A nanobody against a HesB/YadR/YfhF-family protein

A surface that mixes greasy and charged side chains poses a chemical problem: a binder has to cover the first kind without cutting the second off from water and leaving it unpaired. The site on this HesB/YadR/YfhF-family protein from Caldalkalibacillus is such a surface, built from helix, strand and loop. Every structure and outcome described here is computed, and none has been measured.

The target sequence: MILHVQLEERAKNWLVSKGKMLTVQLLKARGCCGGGPMELTTRLGEPDDPQRFKEIQVDDLRIFVPYHIEQFLKEDELQLKLWGLGPFKSIVVANRVDLF

The starting nanobody: QVQLVESGGGLVQAGGSLRLSCAASRSDFTFLSMGWYRQAPGKQRELVADILIGGFTLYADSVKGRFTIARDNAKNTAYLQMNSLKPEDTAVYYCNALDLENPSKSLWGQGTQVTVSS

In silico complex, binder last:
């Protein structure tokens, strides 16, 4: 199954200005009671362990996604949007499903 | 520190079967996923099969229908049943596991050789 990436134009333009590479990764969310759900997050640049990731090209952007990502999405596509204000912007996975 | 202990590799004729096992050294560790990657000489390490704690499986296209992955969460162990083996399956097979509490980092086994002769 081929994963389609939907990257909103604002997010695309911002990512171009930040080095054209984005890693989508799973992290354990921290809650007030410890042990939150697994959620998809992003960071700029390449992954530390590239063997665990697939690379998807979107125009001249490189998007790294983990194996099993489809299990953490509401649709069969990855929806990426820019969120935040001023210097505190980041790309978010708009259609993520929190699991475990 | 937890370690992954691999077993089950060896030499087998084409068309034969092998069963790989990967066990955690500690029972108090919970893994989000467990699976195998393989590396043939001169090639990059590639995903073979992986299984999530919830039971969802992922297979490389080259092994679908021939390999079956399963996990026993009580024993913190994964199994890879490899049937209808081909010479192109020859590689070092590495177990990999993701810690449920820190899934951005993985644990790797030391590898076990699988050699399929024609």
């Amino acid at each position: 199954m081929i994963l389609h990436v939907q990257l909103e134009e604002r997010a695309k333009n911002w990512l171009v200005s930040k080095g054209k590479m984005l890693t989508v990764q799973l992290l354990k969310a921290r809650g007030c009671c410890g042990g939150g759900p697994m959620e998809l997050t992003t960071r700029l640049g390449e992954p530390d362990d590239p063997q665990r990731f697939k690379e998807i090209q979107v125009d001249d952007l490189r998007i790294f996604v983990p194996y099993h990502i489809e299990q953490f999405l509401k649709e069969d596509e990855l929806q990426l949007k820019l969120w935040g204000l001023g210097p505190f912007k980041s790309i978010v996975v708009a259609n993520r499903v929190d699991l475990f | 520190q937890v370690q992954l202990v691999e077993s089950g590799g060896g030499l087998v004729q084409a068309g034969g079967s092998l069963r790989l096992s990967c066990a955690a050294s500690r029972s108090d560790f919970t893994f989000l996923s467990m699976g195998w990657y393989r590396q043939a000489p001169g090639k990059q390490r590639e995903l073979v099969a992986d299984i999530l704690i919830g039971g969802f499986t992922l297979y490389a296209d080259s092994v679908k229908g021939r390999f079956t992955i399963a996990r026993d969460n009580a024993k913190n162990t994964a199994y890879l049943q490899m049937n209808s083996l081909k010479p192109e399956d020859t590689a070092v097979y590495y177990c990999n596991a993701l810690d449920l509490e820190n899934p951005s980092k993985s644990l790797w086994g030391q590898g076990t050789q699988v050699t399929v002769s024609s």

Numbering runs sequentially along each chain, not by an antibody scheme. All mutations are in the binder, and each step is made on, and compared with, the working design, meaning the best so far.

At the outset, the binder's CDR2 lies against the target's Tyr67, His68, Gln71 and Phe100. CDR3 reaches from the target's strand residues Leu26, Leu27, Lys28 and Met38 to its Asp49 and Arg52, while the framework meets the target's Gln51, Arg52 and Tyr67.

The first step is Thr57→Tyr/Asn96→Glu/Ser106→Gln. Thr57 grazes the target's His68, while Asn96 and Ser106 hydrogen-bond to its Arg52 and Asp49, respectively. Under these mutations, predicted affinity moves sharply downward. No reliable complex emerges. Glutamate beside an arginine looks attractive, but all three replacements are larger, and crowding may outweigh any charge pairing.

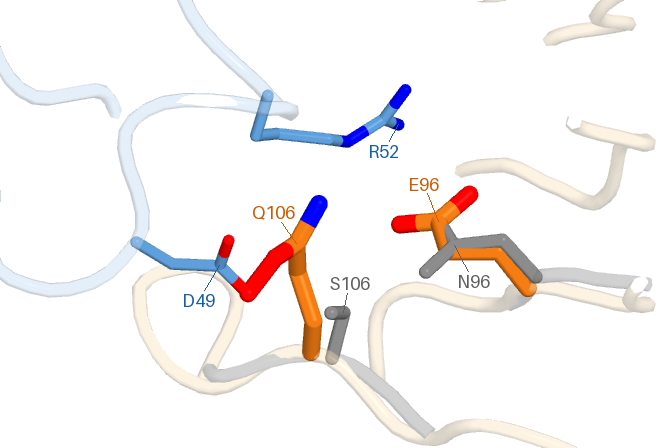
Ser106→Gln and Asn96→Glu near the target's Asp49 and Arg52, with old side chains gray, new ones orange and target residues blue. The close-ups each come from a single predicted structure, whose polar contacts are dashed; the text goes by what most predictions agree on, which may be fewer bonds.

Next comes Leu52→Phe/Ser104→Gln/Lys105→Asp. Leu52 rests against the target's His68 and Gln71, Ser104 brushes its Leu26 and Leu27, and Lys105 has no lasting partner. What the set produces is much weaker predicted binding, with no settled pose. The ring may be too bulky for the leucine's place, though it is not tested alone.

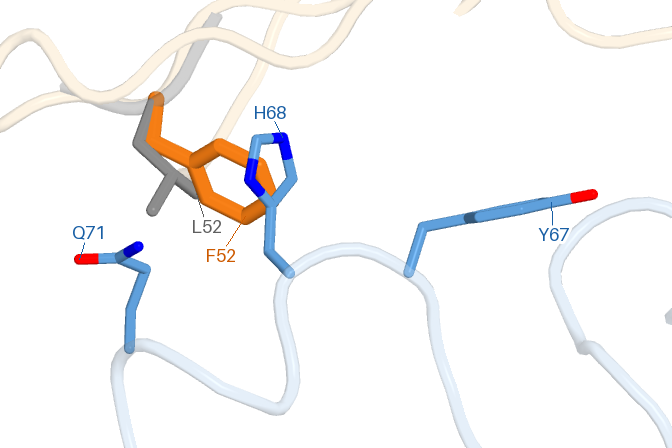
Leu52→Phe, overlaid on the earlier pose, with the target's Tyr67, His68 and Gln71.

Asn96→Ser shortens a CDR3 residue that hydrogen-bonds to the target's Arg52. The change helps predicted binding, and this becomes the working design. Serine keeps the bond, so the contact alone does not explain the gain; a small hydroxyl may simply accept it with less crowding.

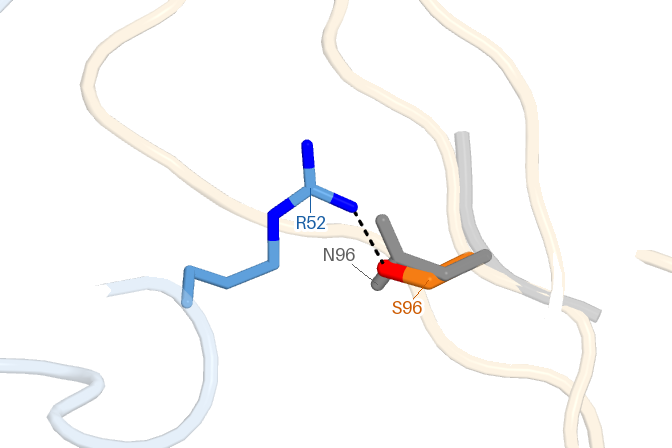
Asn96→Ser beside the target's Arg52.

Phe56→Leu replaces a CDR2 ring lying against the target's Gln71. Under this mutation, computed affinity moves downward. Leucine still reaches Gln71, and the binder's Leu58 picks up the target's His68, but in this arrangement the smaller side chain presumably covers less surface. Phenylalanine stays.

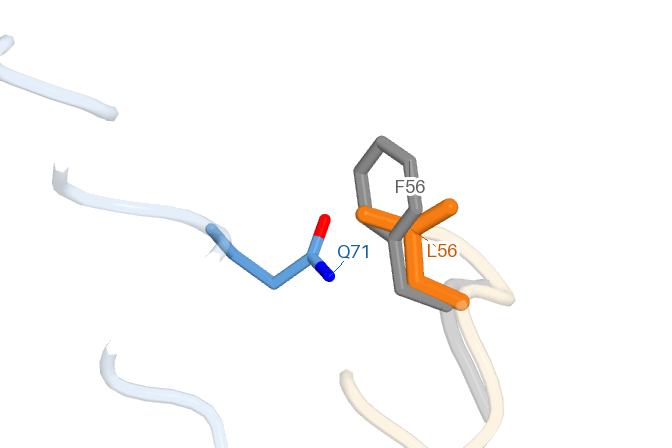
Phe56→Leu beside the target's Gln71.

In Leu58→Ile/Leu100→Val/Ser106→Lys, the two leucines contact the target's Tyr67 and Met38, respectively, and Ser106 bonds to its Asp49 while touching its Arg52. The result is far weaker modelled binding. The binder finds no convincing placement, so the three mutations cannot be told apart here.

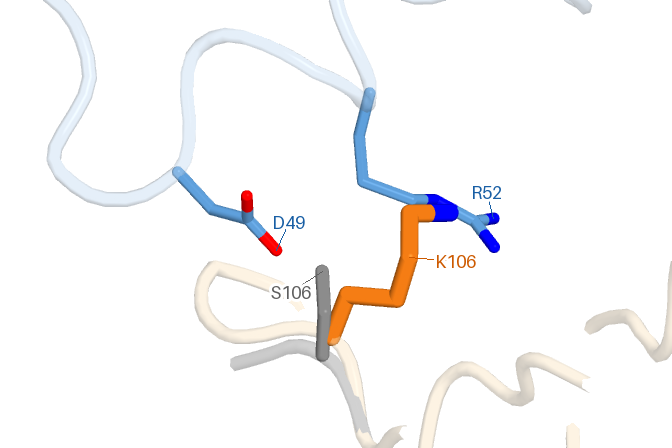
Ser106→Lys, overlaid on the earlier pose, with the target's Asp49 and Arg52.

Leu52→Phe/Gly54→Asn/Lys105→Asp alters the leucine against the target's His68 and Gln71, a glycine just reaching its Phe100, and the unpartnered lysine. The change badly hurts predicted binding, and the pose is uncertain. Both sets containing Phe52 also contain Asp105, so either could be responsible.

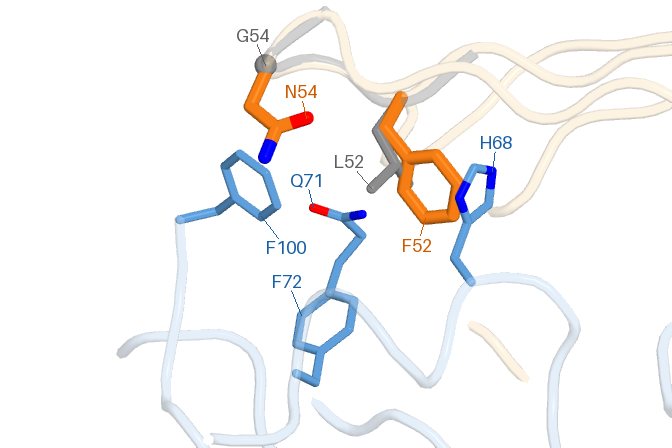
Leu52→Phe and Gly54→Asn, overlaid on the earlier pose, with the target's His68, Gln71, Phe72 and Phe100.

Leu52→Thr varies that same neighbor of the target's His68 and Gln71 by itself. Under it, predicted affinity falls steeply, and no dependable complex forms. Threonine is shorter, polar and branched near the backbone, and probably cannot supply the hydrophobic surface that leucine does.

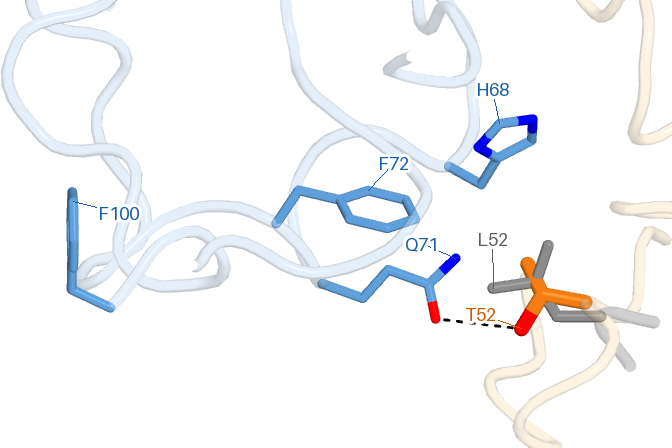
Leu52→Thr among the target's His68, Gln71, Phe72 and Phe100.

Ser106→Lys, now alone, replaces the hydroxyl bonded to the target's Asp49 and next to its Arg52. What it produces is much weaker computed binding, without a trustworthy pose. Lysine could in principle pair with the aspartate, but it is long and brings positive charge close to the arginine, which likely defeats it. This mutation would suffice to explain the earlier loss with Ile58 and Val100.

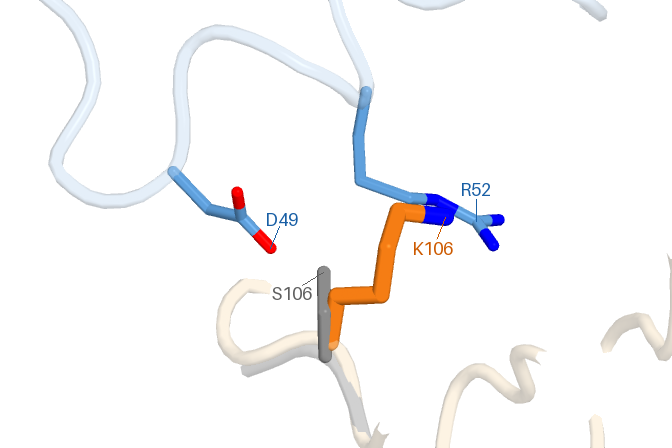
Ser106→Lys, overlaid on the earlier pose, between the target's Asp49 and Arg52.

Leu52→Gly removes the side chain that meets the target's His68 and Gln71. The change greatly hurts predicted binding and leaves the placement unresolved. Taken with threonine, and less cleanly phenylalanine, it suggests a space that needs filling with something close to leucine's shape.

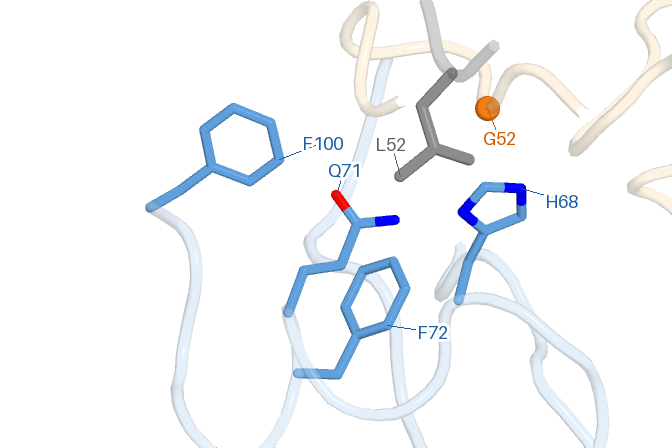
Leu52→Gly with the target's His68, Gln71, Phe72 and Phe100.

Then comes Asp28→Thr/Leu58→Val/Ser104→Gln. Asp28 has no regular contact, Leu58 leans on the target's Tyr67, and Ser104 skims its Gln25, Leu26 and Leu27. Under these mutations, modelled affinity moves upward, and all three are kept. Val58 meets both Tyr67 and His68, Gln104 settles against Leu27, and Thr28 stays clear, while the binder's Trp108 loses touch with the target's Arg52. A closer fit at 58 or 104 is plausible, but neither is isolated.

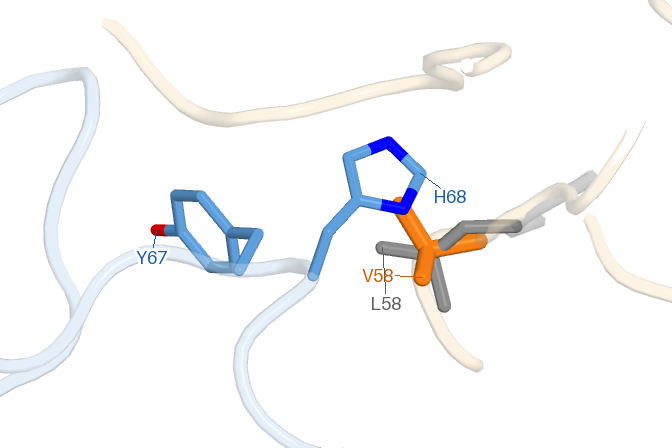
Leu58→Val against the target's Tyr67 and His68.

Pro103→Arg changes a CDR3 residue lying on the target's Leu27 and Met38. What it produces is tighter predicted binding, and it joins the working design. Arginine keeps only Leu27 and shows no salt bridge, but the interface shifts. The binder's Leu32 gains the target's Leu26, and its Leu52 gains Leu26 and Met38. Its Leu52 and Phe56 leave the target's Gln71, and its Ile53 leaves the target's Phe100. Removing the rigid proline may let these leucines settle onto the hydrophobic strands.

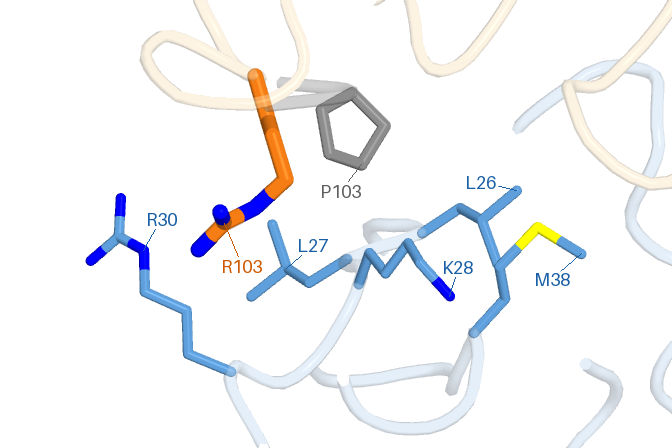
Pro103→Arg near the target's Leu26, Leu27, Lys28, Arg30 and Met38.

In Ile51→Tyr/Ser96→Trp/Ser106→Ala, the isoleucine is at the edge of the target's His68, and the serines bond to its Arg52 and Asp49, respectively. The change severely hurts computed binding, with no credible pose. Tryptophan probably overfills a spot that suits serine, and alanine cannot keep the bond to Asp49, though their shares are unknown.

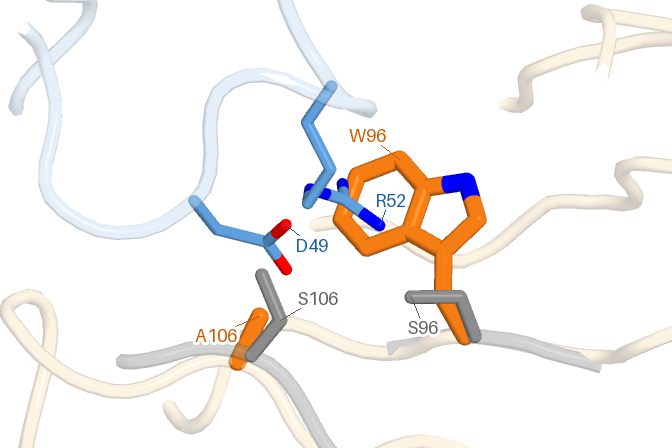
Ser106→Ala and Ser96→Trp, overlaid on the earlier pose, with the target's Asp49 and Arg52.

Phe56→Ser/Val58→Ile/Arg103→Pro acts on a ring now against the target's Met38 and Leu99, the valine on its Tyr67 and His68, and the arginine on its Leu27. Under this set, predicted affinity drops a long way. Ser56 hydrogen-bonds to Gln71, Ile58 keeps the valine's partners, and Pro103 lies on Leu26 and Met38. The binder's Leu32 and Leu52 give up the strand contacts that arrived with Arg103. That supports the idea of proline holding them off, although losing the ring may also cost.

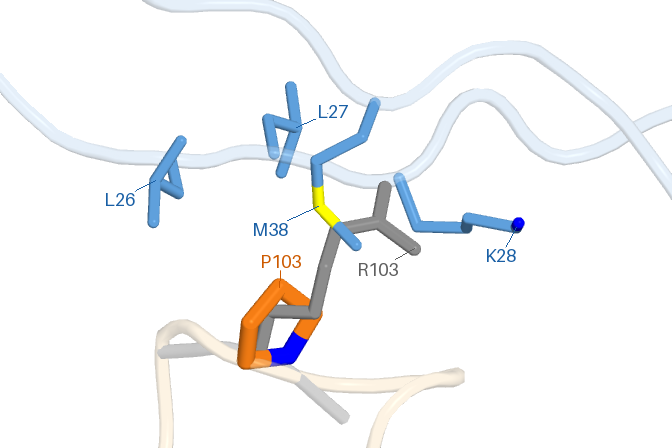
Arg103→Pro, with the old binder overlaid on the new pose, near the target's Leu26, Leu27, Lys28 and Met38.

Ser96→Thr/Gln104→Leu/Ser106→Gly changes residues that hydrogen-bond to the target's Arg52, Gln25 and Asp49, respectively. What follows is far weaker modelled binding and no well-defined complex. Only the threonine retains a polar side chain, so lost hydrogen bonding is a reasonable guess.

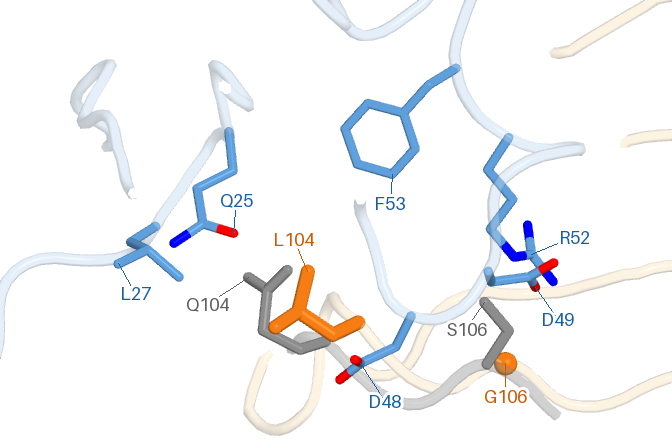
Gln104→Leu and Ser106→Gly with the target's Gln25, Leu27, Asp48, Asp49 and Arg52.

In Ser33→Glu/Gly54→Val/Gln104→Arg, the serine bonds to the target's Arg52, the glycine lightly touches its Met38 and Phe100, and the glutamine bonds to its Gln25. The change hurts predicted binding. Yet Glu33 forms a salt bridge with Arg52, Arg104 forms one with the target's Asp48, and Val54 nestles against Met38 and Phe100. The cost may lie in the framework, where the binder's Tyr37 loses Arg52 and its Arg45 loses the target's Gln51. Ion pairs must also repay the price of shedding water.

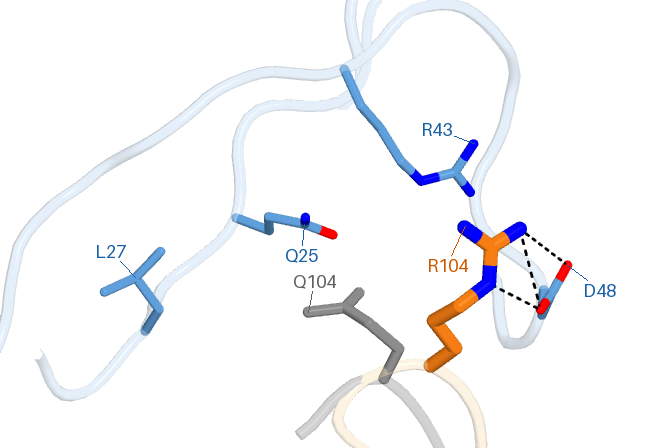
Gln104→Arg near the target's Gln25, Leu27, Arg43 and Asp48.

Ser33→Asn/Ala97→Thr/Ser106→Ala involves the serines bonded to the target's Arg52 and Asp49, and an alanine just within reach of that arginine. Under it, computed affinity moves far downward. Asn33 and Thr97 only graze Arg52, and Ala106 touches Asp49 without bonding. The binder's Leu52 and Phe56 also slip off the target's Met38, and its Gln104 loses the bond to Gln25. The serine hydroxyls may help hold the whole interface in register.

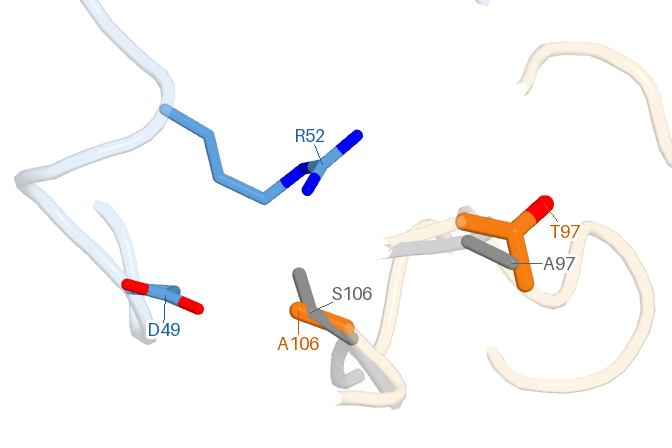
Ser106→Ala and Ala97→Thr beside the target's Asp49 and Arg52.

Leu32→Ile rearranges a CDR1 side chain that lies on the target's Leu26 and Met38. What it produces is much weaker predicted binding. Isoleucine keeps Met38 but misses Leu26, and again the binder's Leu52 and Phe56 leave Met38 and its Gln104 loses the bond to Gln25. Since the two side chains are isomers, shape is the likely cause, with the moved branch disturbing a shared hydrophobic cluster.

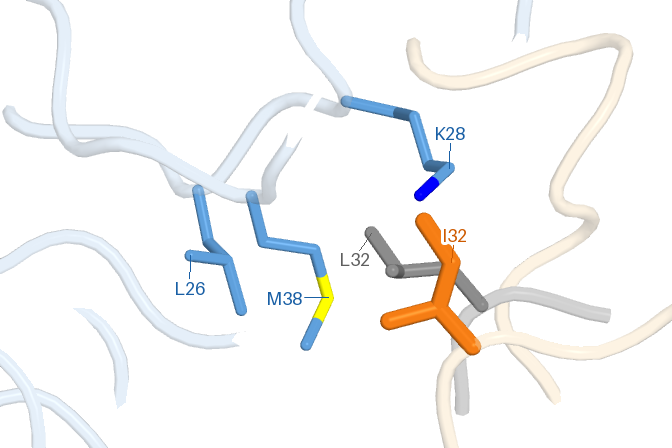
Leu32→Ile with the target's Leu26, Lys28 and Met38.

Gly54→Asn/Phe56→Leu/Lys105→Thr changes the glycine near the target's Met38 and Phe100, the ring on its Met38 and Leu99, and the lysine with no steady partner. The change helps modelled binding, and all three are adopted. Asn54 lies against Met38 and Phe100 and hydrogen-bonds to the Phe100 backbone. Leu56 moves to the target's Gln71, Thr105 stays free, and the binder's Gln104 loses its bond to Gln25. The backbone bond is an appealing explanation, but is not isolated. Leu56 lost ground alone and Asn54 appeared in a losing set, so context evidently matters.

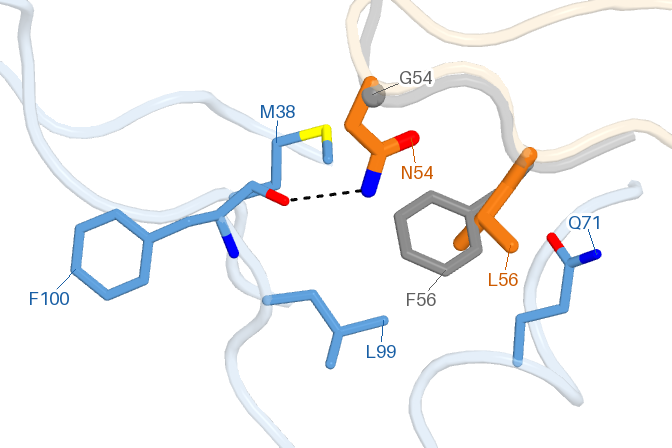
Phe56→Leu and Gly54→Asn with the target's Met38, Gln71, Leu99 and Phe100.

In Leu32→Phe/Ser33→Ile/Leu98→Ile, Leu32 sits on the target's Leu26 and Met38, Ser33 bonds to its Arg52, and Leu98 brushes that arginine. Under these mutations, predicted affinity falls heavily. Phe32 extends its reach to the target's Phe72 and Phe100, and Ile98 lies against Arg52, but Ile33 cannot hydrogen-bond. The binder's Asp50 loses its salt bridge to Arg52 and its bond to the target's His68, and its Leu52 leaves Leu26. Extra hydrophobic contact apparently does not repay the disrupted polar network.

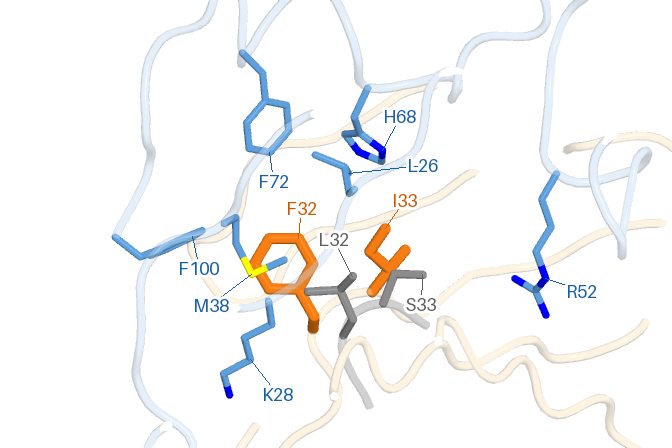
Leu32→Phe and Ser33→Ile with the target's Leu26, Met38, Arg52, His68, Phe72 and Phe100.

The best design overall carries Asp28→Thr/Gly54→Asn/Phe56→Leu/Leu58→Val/Asn96→Ser/Pro103→Arg/Ser104→Gln/Lys105→Thr. It is predicted to bind far better than the start, and its interface is modelled with confidence.

Its sequence: QVQLVESGGGLVQAGGSLRLSCAASRSTFTFLSMGWYRQAPGKQRELVADILINGLTVYADSVKGRFTIARDNAKNTAYLQMNSLKPEDTAVYYCSALDLENRQTSLWGQGTQVTVSS

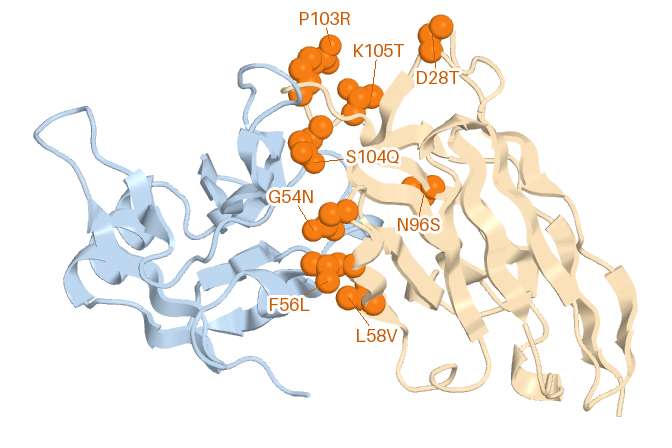
The whole final complex, with the target pale blue, the binder pale orange and side chains that differ from the start as orange spheres.

For this target, the predictions favor a closely fitted hydrophobic patch beside a compact polar network. The patch wants leucine at binder positions 32 and 52, covering the target's Leu26 and Met38, with Leu52 also reaching His68 and Phe72. Around it, the binder's Leu47 and Val58 cover the target's Tyr67, its Leu56 and the Thr57 backbone meet Gln71, and its Asn54 bonds to the backbone of the target's Phe100. Arginine is preferred to proline at binder position 103, apparently for what it allows elsewhere.

The network centers on the target's Arg52, held by the binder's Ser33, Ser96 and Asp50, with Tyr37 alongside. Nearby, the binder's Ser106 and Trp108 bond to the target's Asp49, and its Arg45 to Gln51. The predictions favor small hydroxyl side chains at 33, 96 and 106. They argue against lysine at 106, isoleucine at 32, a shrunken or polar residue at 52, and, less directly, any added bulk or salt bridge that displaces these existing contacts.